Researcher: The target is a bacterial enamine/imine deaminase: MEKVGAYSRAVVDGDWVFVSGCGGHDYVTGAISEDVAEQAAQAFRNIASALDKAGAELADVVRISLILSDAADYPKVAPVLRDNLDKVRPACTAWVAPLMDPRMKIEIEVTARHDRQASRS

The starting design is a 92-residue minibinder: GPFVKARANPDGPPNTLILTESDGSEIIQRESVDVPPDTDLEFDPALAERLGELYAEREATTDPAEAREIRRRIRETRNAIVREAQEQLARQ

Predicted structure:
């Protein structure tokens, strides 16, 4: 997906990590569930993987954006959001719009902050 | 393989390095060091291999404390790649 467009999976700039919007695709198989809650769960796994590669984690997320193709799906996604972010409580924006792949029902974008030079004693 | 490759980003903003994983995904590293146009950087293959190994270890790990340590080592390894790139530029 990144290879088709002119964008990266993530950008690390100092302490900041900007993760590109993730859908519910399994990036190994290309599969995507028809269930929006499963798409959201997979999107968070995709996000966590990108954060890991930058040396960050979901606990570092300070802002999240959610795009839903149908507002009626929000109640189905809300438990998944709580499971991943209840203790993190990032700033949040959600809206409704068509997504680039018609199978996509949700896309999730996060920004995280972690001290890149931090060491642990 | 599990390699991570790094290169300068000659067609993009200055002070960027592109880190390409073995699956072709890219994580851009922004730096404060000027990278001249048309600069090819090649860093120690051992660092790229180690970063790929750490990524694989992280994917295999479920223990939270171990995962946190692996992420710390990922940060250190990424910083070492940046330092080597800076050193190569200083020698040119």
């Amino acid at each position: 997906m990144e290879k088709v467009g002119a964008y990266s999976r993530a950008v690390v700039d100092g302490d900041w990590v900007f993760v590109s919007g993730c859908g519910g695709h399994d990036y190994v198989t290309g599969a995507i569930s028809e269930d929006v809650a499963e798409q959201a769960a997979q999107a968070f796994r995709n996000i966590a993987s990108a954060l890991d590669k930058a040396g960050a984690e979901l606990a570092d997320v300070v802002r999240i954006s959610l795009i839903l193709s149908d507002a009626a799906d929000y109640p189905k996604v809300a438990p998944v959001l709580r499971d991943n972010l209840d203790k993190v409580r990032p700033a949040c924006t959600a809206w409704v719009a068509p997504l680039m792949d018609p199978r996509m029902k949700i896309e999730i974008e996060v920004t995280a902050r972690h001290d890149r030079q931090a060491s642990r004693s | 393989g599990p390699f991570v490759k790094a290169r300068a980003n000659p067609d993009g903003p200055p002070n960027t390095l592109i880190l390409t994983e073995s699956d072709g995904s890219e994580i851009i590293q922004r730096e404060s060091v000027d990278v001249p146009p048309d600069t090819d950087l090649e860093f120690d293959p051992a660092l790229a291999e180690r970063l790929g190994e750490l990524y694989a270890e992280r994917e295999a790990t479920t223990d939270p404390a171990e995962a946190r340590e692996i992420r710390r080592r990922i940060r250190e390894t990424r910083n070492a790649i940046v330092r080597e790139a800076q050193e190569q530029l200083a020698r040119q």

How does it sit?

Modeller: Binder strand 3 pairs backbone to backbone with the target, E26 with target R9, I28 with target A10 and V12, and R30 with target V12. From helix 1, Y55 meets target K53 and R58 forms a salt bridge to target D52. From helix 2, R71 bridges to target D52 and E57, while I74 and R75 rest on target G55. All structures and binding effects here are computed, without experimental testing.

Researcher: Quick check on binder substitutions R30N and R75N: gain, loss, or wash?

Modeller: A predicted loss. R30 lay against target V11 and D13, and R75 hydrogen-bonded to target G55 and H114. Asparagine may be too short to replace them, but the variant has no reliable pose to inspect.

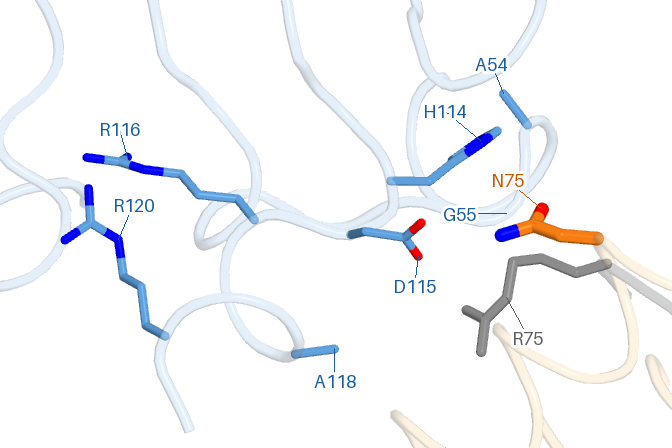
R75N near target G55 and H114, with the old side chain gray, the new one orange and target residues blue. In every panel, a dashed line is a polar contact in that particular model; the text follows the consensus of the predictions, so the two can differ.

Researcher: Following Y55F and R71E, how does binding compare with the parent, our best design so far?

Modeller: It is predicted to be worse. Phenylalanine lacks the hydroxyl Y55 offered to the backbone of target K53, and glutamate puts negative charge where R71 met target D52 and E57. Repulsion is plausible, though the new placement is uncertain.

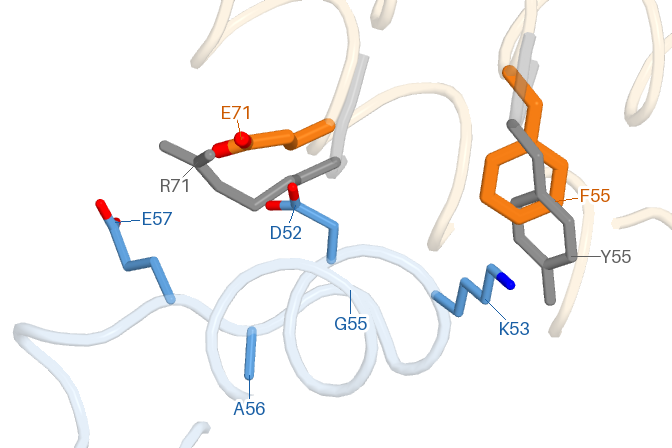
R71E and Y55F laid onto the earlier pose, near target D52, K53 and E57.

Researcher: Q29L with R71M: good idea or bad idea for binding?

Modeller: Bad idea; predicted binding drops. Leucine might preserve Q29's contact with target V12, but neutral methionine cannot make R71's salt bridges. No dependable pose emerges to check either thought.

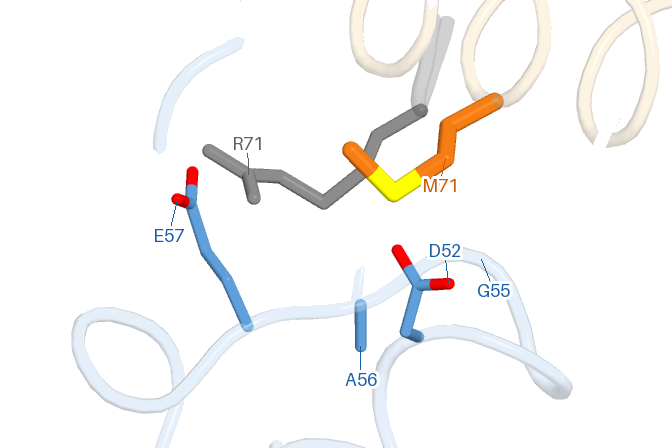
R71M near target D52 and E57.

Researcher: What's the effect of I74L and R75K?

Modeller: Negative, by prediction. Both original residues pressed against target G55. Glycine leaves its backbone exposed, so side-chain shape and arginine's hydrogen-bonding geometry may matter even in these conservative swaps. The new contacts are unresolved.

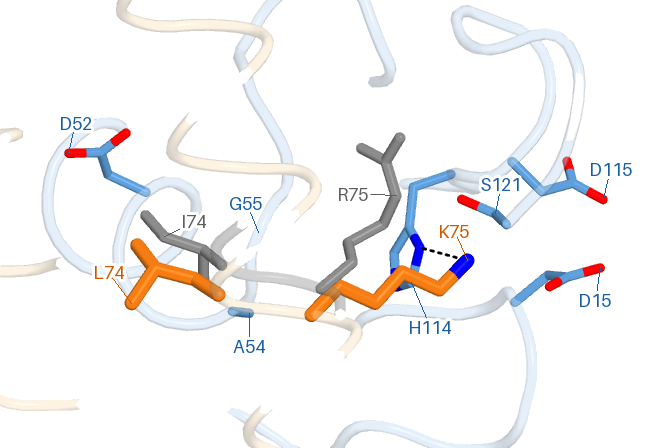
R75K and I74L near target G55 and H114.

Researcher: Would E21A with R58F make the binder better?

Modeller: Probably not; the prediction looks worse. E21 only grazed target K53, while R58 paired with target D52. Phenylalanine cannot complement that charge, a possible cause, although the variant cannot be placed reliably.

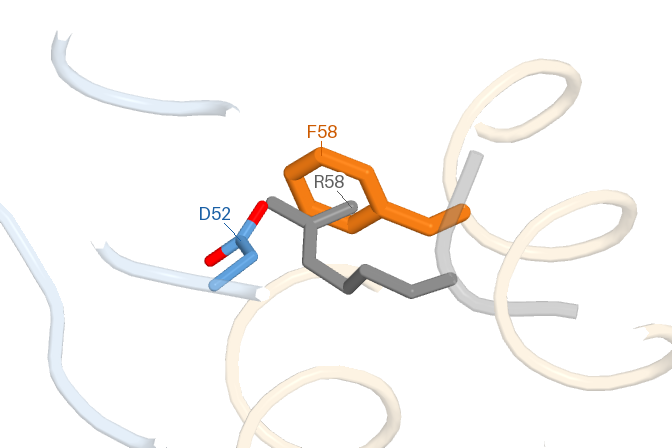
R58F near target D52.

Researcher: In what direction would R58I and R71E move binding?

Modeller: Downward, as modelled. Both arginines that paired with target D52 are gone, and one is now an acid. The pose is uncertain, but I infer that this acidic patch prefers positive partners.

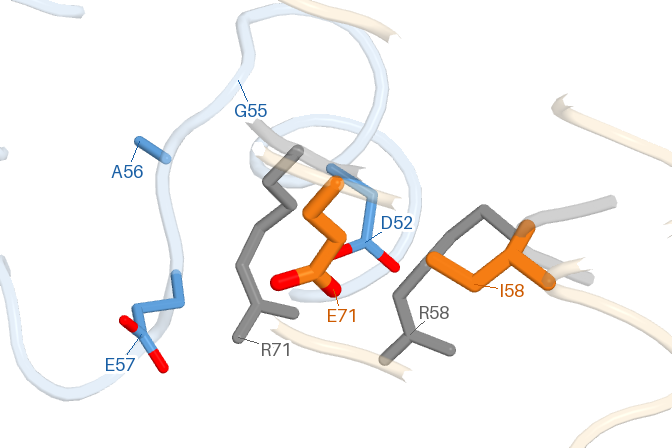
R71E and R58I laid onto the earlier pose, near target D52 and E57.

Researcher: E26K and E59R: gain, loss, or wash?

Modeller: A predicted wash, so the starting design remains the parent. K26 keeps E26's backbone hydrogen bond to target R9, which probably explains why reversing the charge is tolerated. Position 59 has no persistent target contact either way.

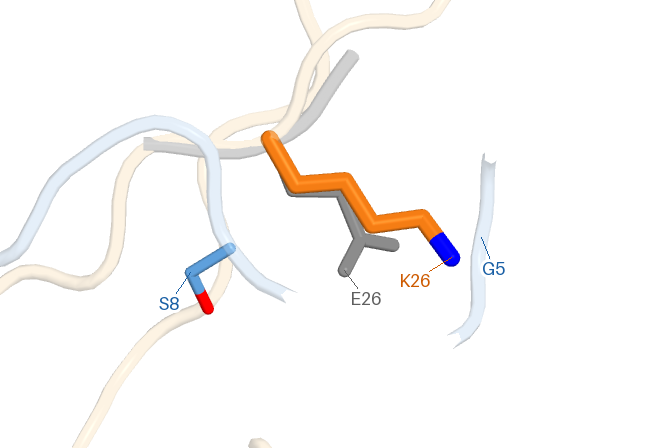
E26K near target G5 and S8.

Researcher: Following E21K and D23N, how does the binder compare with the parent?

Modeller: It is expected to bind worse. Both acids only brushed target K53, yet the variant has no trustworthy pose. Their negative charge may attract that lysine even without close contact.

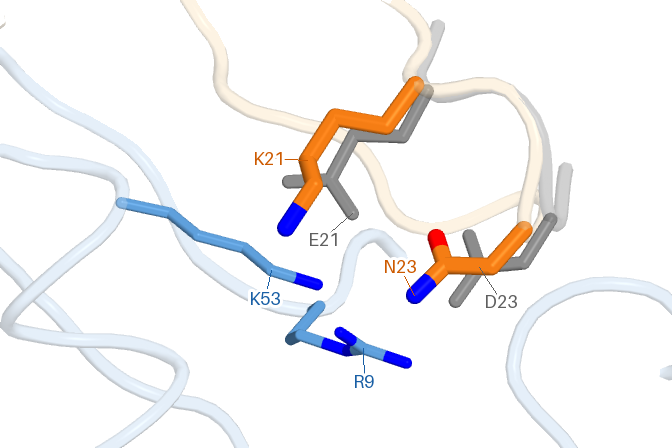
D23N and E21K laid onto the earlier pose, near target R9 and K53.

Researcher: F3K with D40K: good idea or bad?

Modeller: Good idea; predicted affinity rises sharply, and this becomes the parent. Neither loop position 3 nor position 40 in strand 4 steadily touches the target, before or after. Elsewhere, R72 gains contact with target S119, while I28 loses target V11 and R71 loses target A56. These shifts don't explain so large a gain.

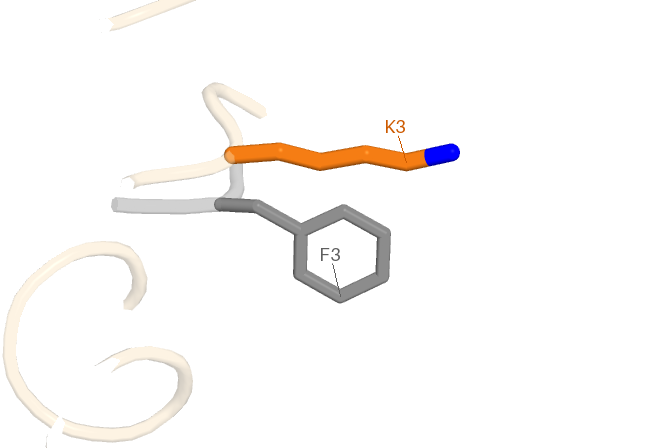
F3K, with no target residue close enough to draw.

Researcher: What's the effect of E21A and I74S?

Modeller: Strongly negative in the prediction. In this parent, E21 on strand 2 forms a salt bridge with target K53, and I74 covers target G55. Alanine removes the charge and serine the nonpolar bulk. Either could matter, and no clear pose remains.

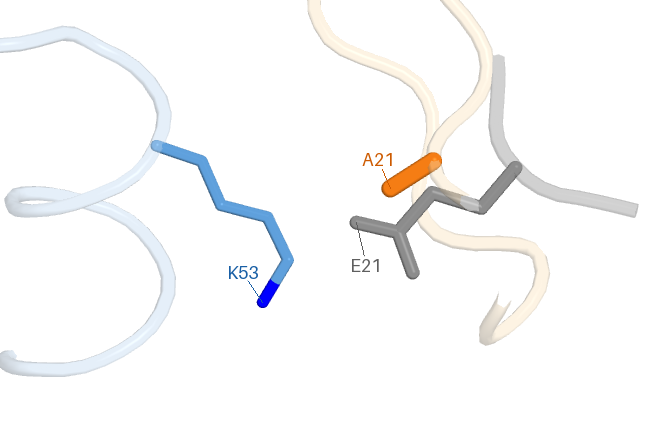
E21A near target K53.

Researcher: Would R30T with Y55R make the binder better?

Modeller: Probably not; it is predicted to be far worse. R30 took part in strand pairing and touched target V11, while Y55 lay against target K53. Threonine has less reach, and arginine might repel that lysine, but the new arrangement is unresolved.

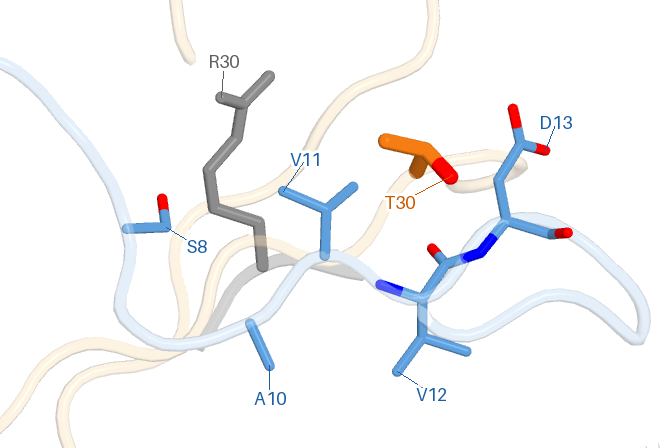
R30T laid onto the earlier pose, near target A10, V11, V12 and D13.

Researcher: Which way would N79K and V82Y move binding?

Modeller: Downward, in the model. On helix 2, N79 hydrogen-bonded to target R116, whereas K79 brings a like charge close to it, probably unfavorably. V82 skimmed the same arginine, and Y82 finds no lasting contact. Binder E31 also loses its salt bridge there.

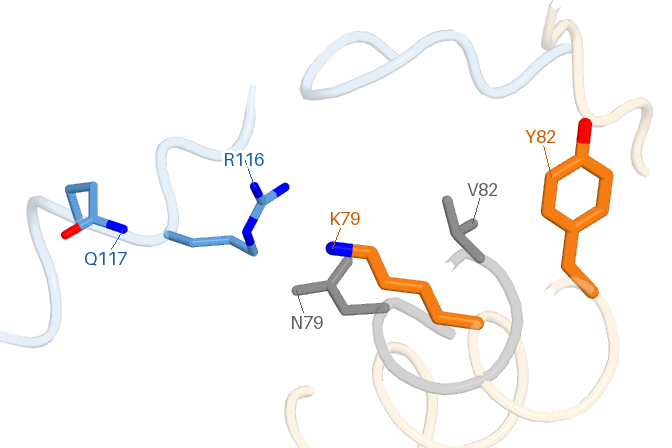
N79K and V82Y near target R116 and Q117.

Researcher: Quick check on S32N and R78L: gain, loss, or wash?

Modeller: A computed loss. Loop residue S32 bonded to the backbone of target V12 and touched target D13; N32 does neither. L78 still rests on target A54 but lacks R78's hydrogen bond to the backbone of target K53. Either missing bond could contribute.

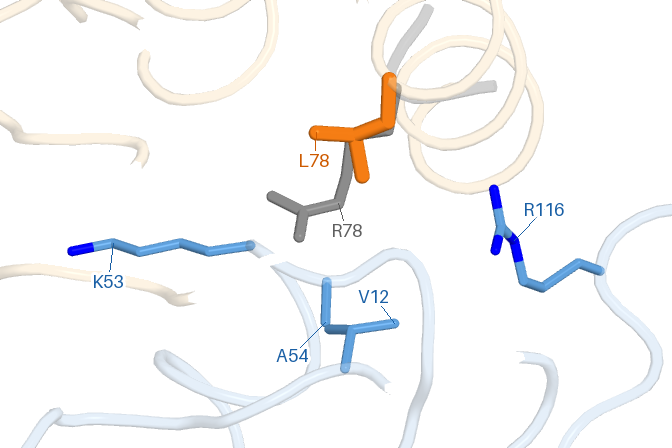
R78L near target K53 and A54.

Researcher: Following E31V and Y55H, how does binding compare?

Modeller: It is predicted to be better, and both substitutions carry forward. V31 gives up E31's loop contacts with target V12 and R116. H55 stays against target K53 without tyrosine's hydrogen bond. The binder shifts, so that D23 forms a salt bridge and S25 a hydrogen bond with target K53, and I27 reaches target V12. That seating may outweigh the losses, though neither substitution can be credited alone.

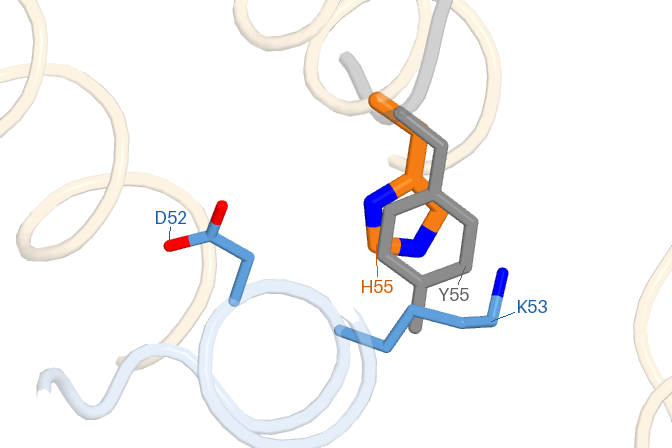
Y55H near target D52 and K53.

Researcher: I74Q with R75T: good idea or bad?

Modeller: Bad idea; modelled binding drops steeply. I74 and R75 covered target G55, with R75 bonding to its backbone and touching target H114. A polar glutamine and a short threonine probably fit that surface poorly, though there is no reliable pose to confirm it.

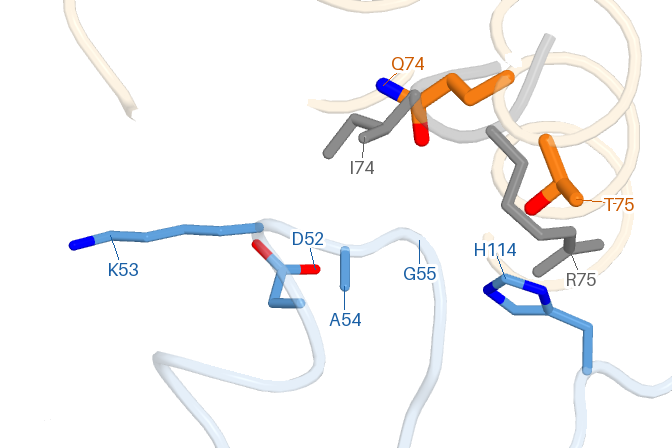
R75T and I74Q near target G55 and H114.

Researcher: What's the effect of D23Q and R68N?

Modeller: Strongly negative, as predicted. Neutral Q23 loses D23's salt bridge to target K53, and S25's hydrogen bond goes too. Position 68 only grazes target E57 in either form, so I suspect the lost loop charge, although this round doesn't isolate it.

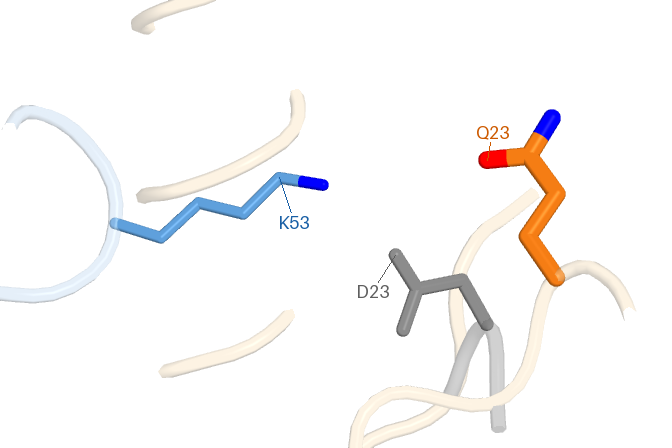
D23Q near target K53.

Researcher: Would R30Y with R71K make the binder better?

Modeller: Probably not; modelled binding looks worse. Y30 keeps the backbone bond to target V12 but loses the salt bridge to target D13. K71 still pairs with target D52 and E57. The cost may come from the lost charge at 30, or from E21, S25 and H55 losing contacts with target K53.

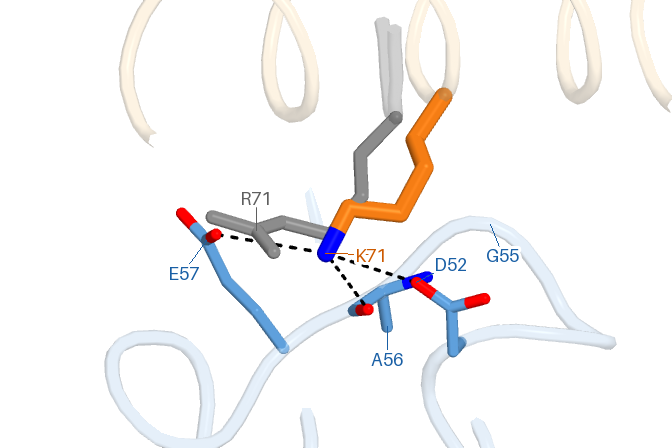
R71K near target D52, A56 and E57.

Researcher: In what direction would I28T and Q29A move binding?

Modeller: Far downward, by prediction. T28 gains a hydrogen bond to target S8 but loses I28's backbone bond to target A10. A29 hardly reaches target V12, which Q29 both lay against and bonded to. The salt bridges to target K53 also vanish, suggesting that a disturbed strand unsettles its neighbors.

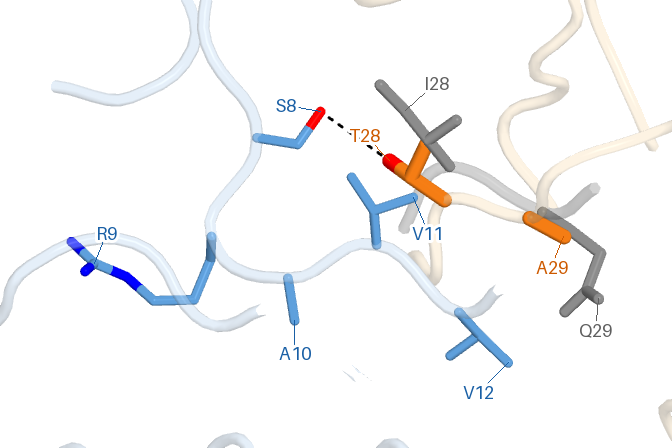
I28T and Q29A near target S8, A10 and V12.

Researcher: T16S and V33F: gain, loss, or wash?

Modeller: A predicted gain, making this the parent. Neither position 16 in strand 2 nor loop position 33 holds a steady target contact, before or after. Q29 loses its hydrogen bond to target V12, so the contacts don't account for the improvement.

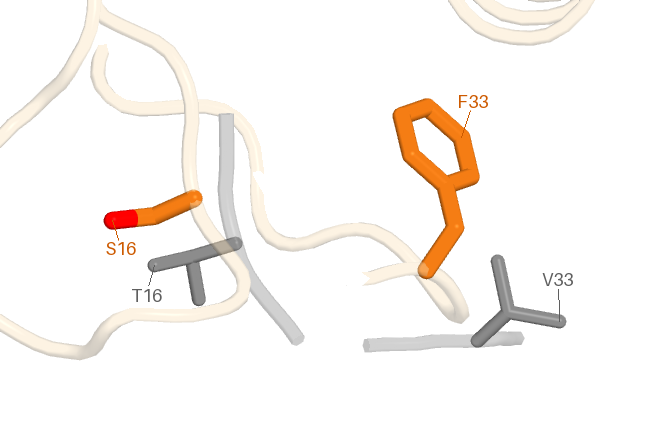
T16S and V33F, with no target residue close enough to draw.

Researcher: Which design is best overall?

Modeller: The one carrying F3K, T16S, E31V, V33F, D40K and Y55H. It has a confidently modelled interface and is predicted to bind far better than the start: GPKVKARANPDGPPNSLILTESDGSEIIQRVSFDVPPDTKLEFDPALAERLGELHAEREATTDPAEAREIRRRIRETRNAIVREAQEQLARQ

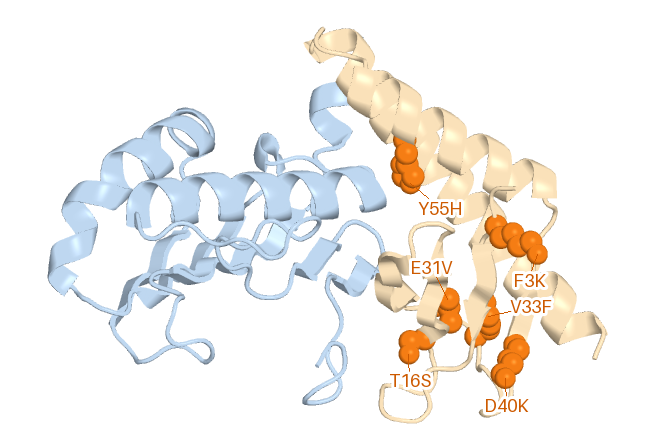
The final complex, with the target pale blue, the binder pale orange and side chains that differ from the start as orange spheres.

Researcher: What does this target want from a binder?

Modeller: The predictions favor a strand paired with the backbone of target A10 and V12, with nonpolar I27 and I28, enough side chain at 29 to reach target V12, and positive R30 beside target D13. They favor positive R58 and R71 at the acidic patch of target D52 and E57, and acidic E21 and D23 around target K53, with a ring such as H55 alongside. Target G55 suits nonpolar I74 and the long hydrogen-bond donor R75, while R78 covers target A54.

They disfavor removing or reversing those charges, shortening the strand's contacting side chains, and putting positive charge beside target K53 or R116. Positions away from the interface are also worth varying, although contacts don't explain their gains. Because substitutions came in pairs, each single-position preference remains an inference.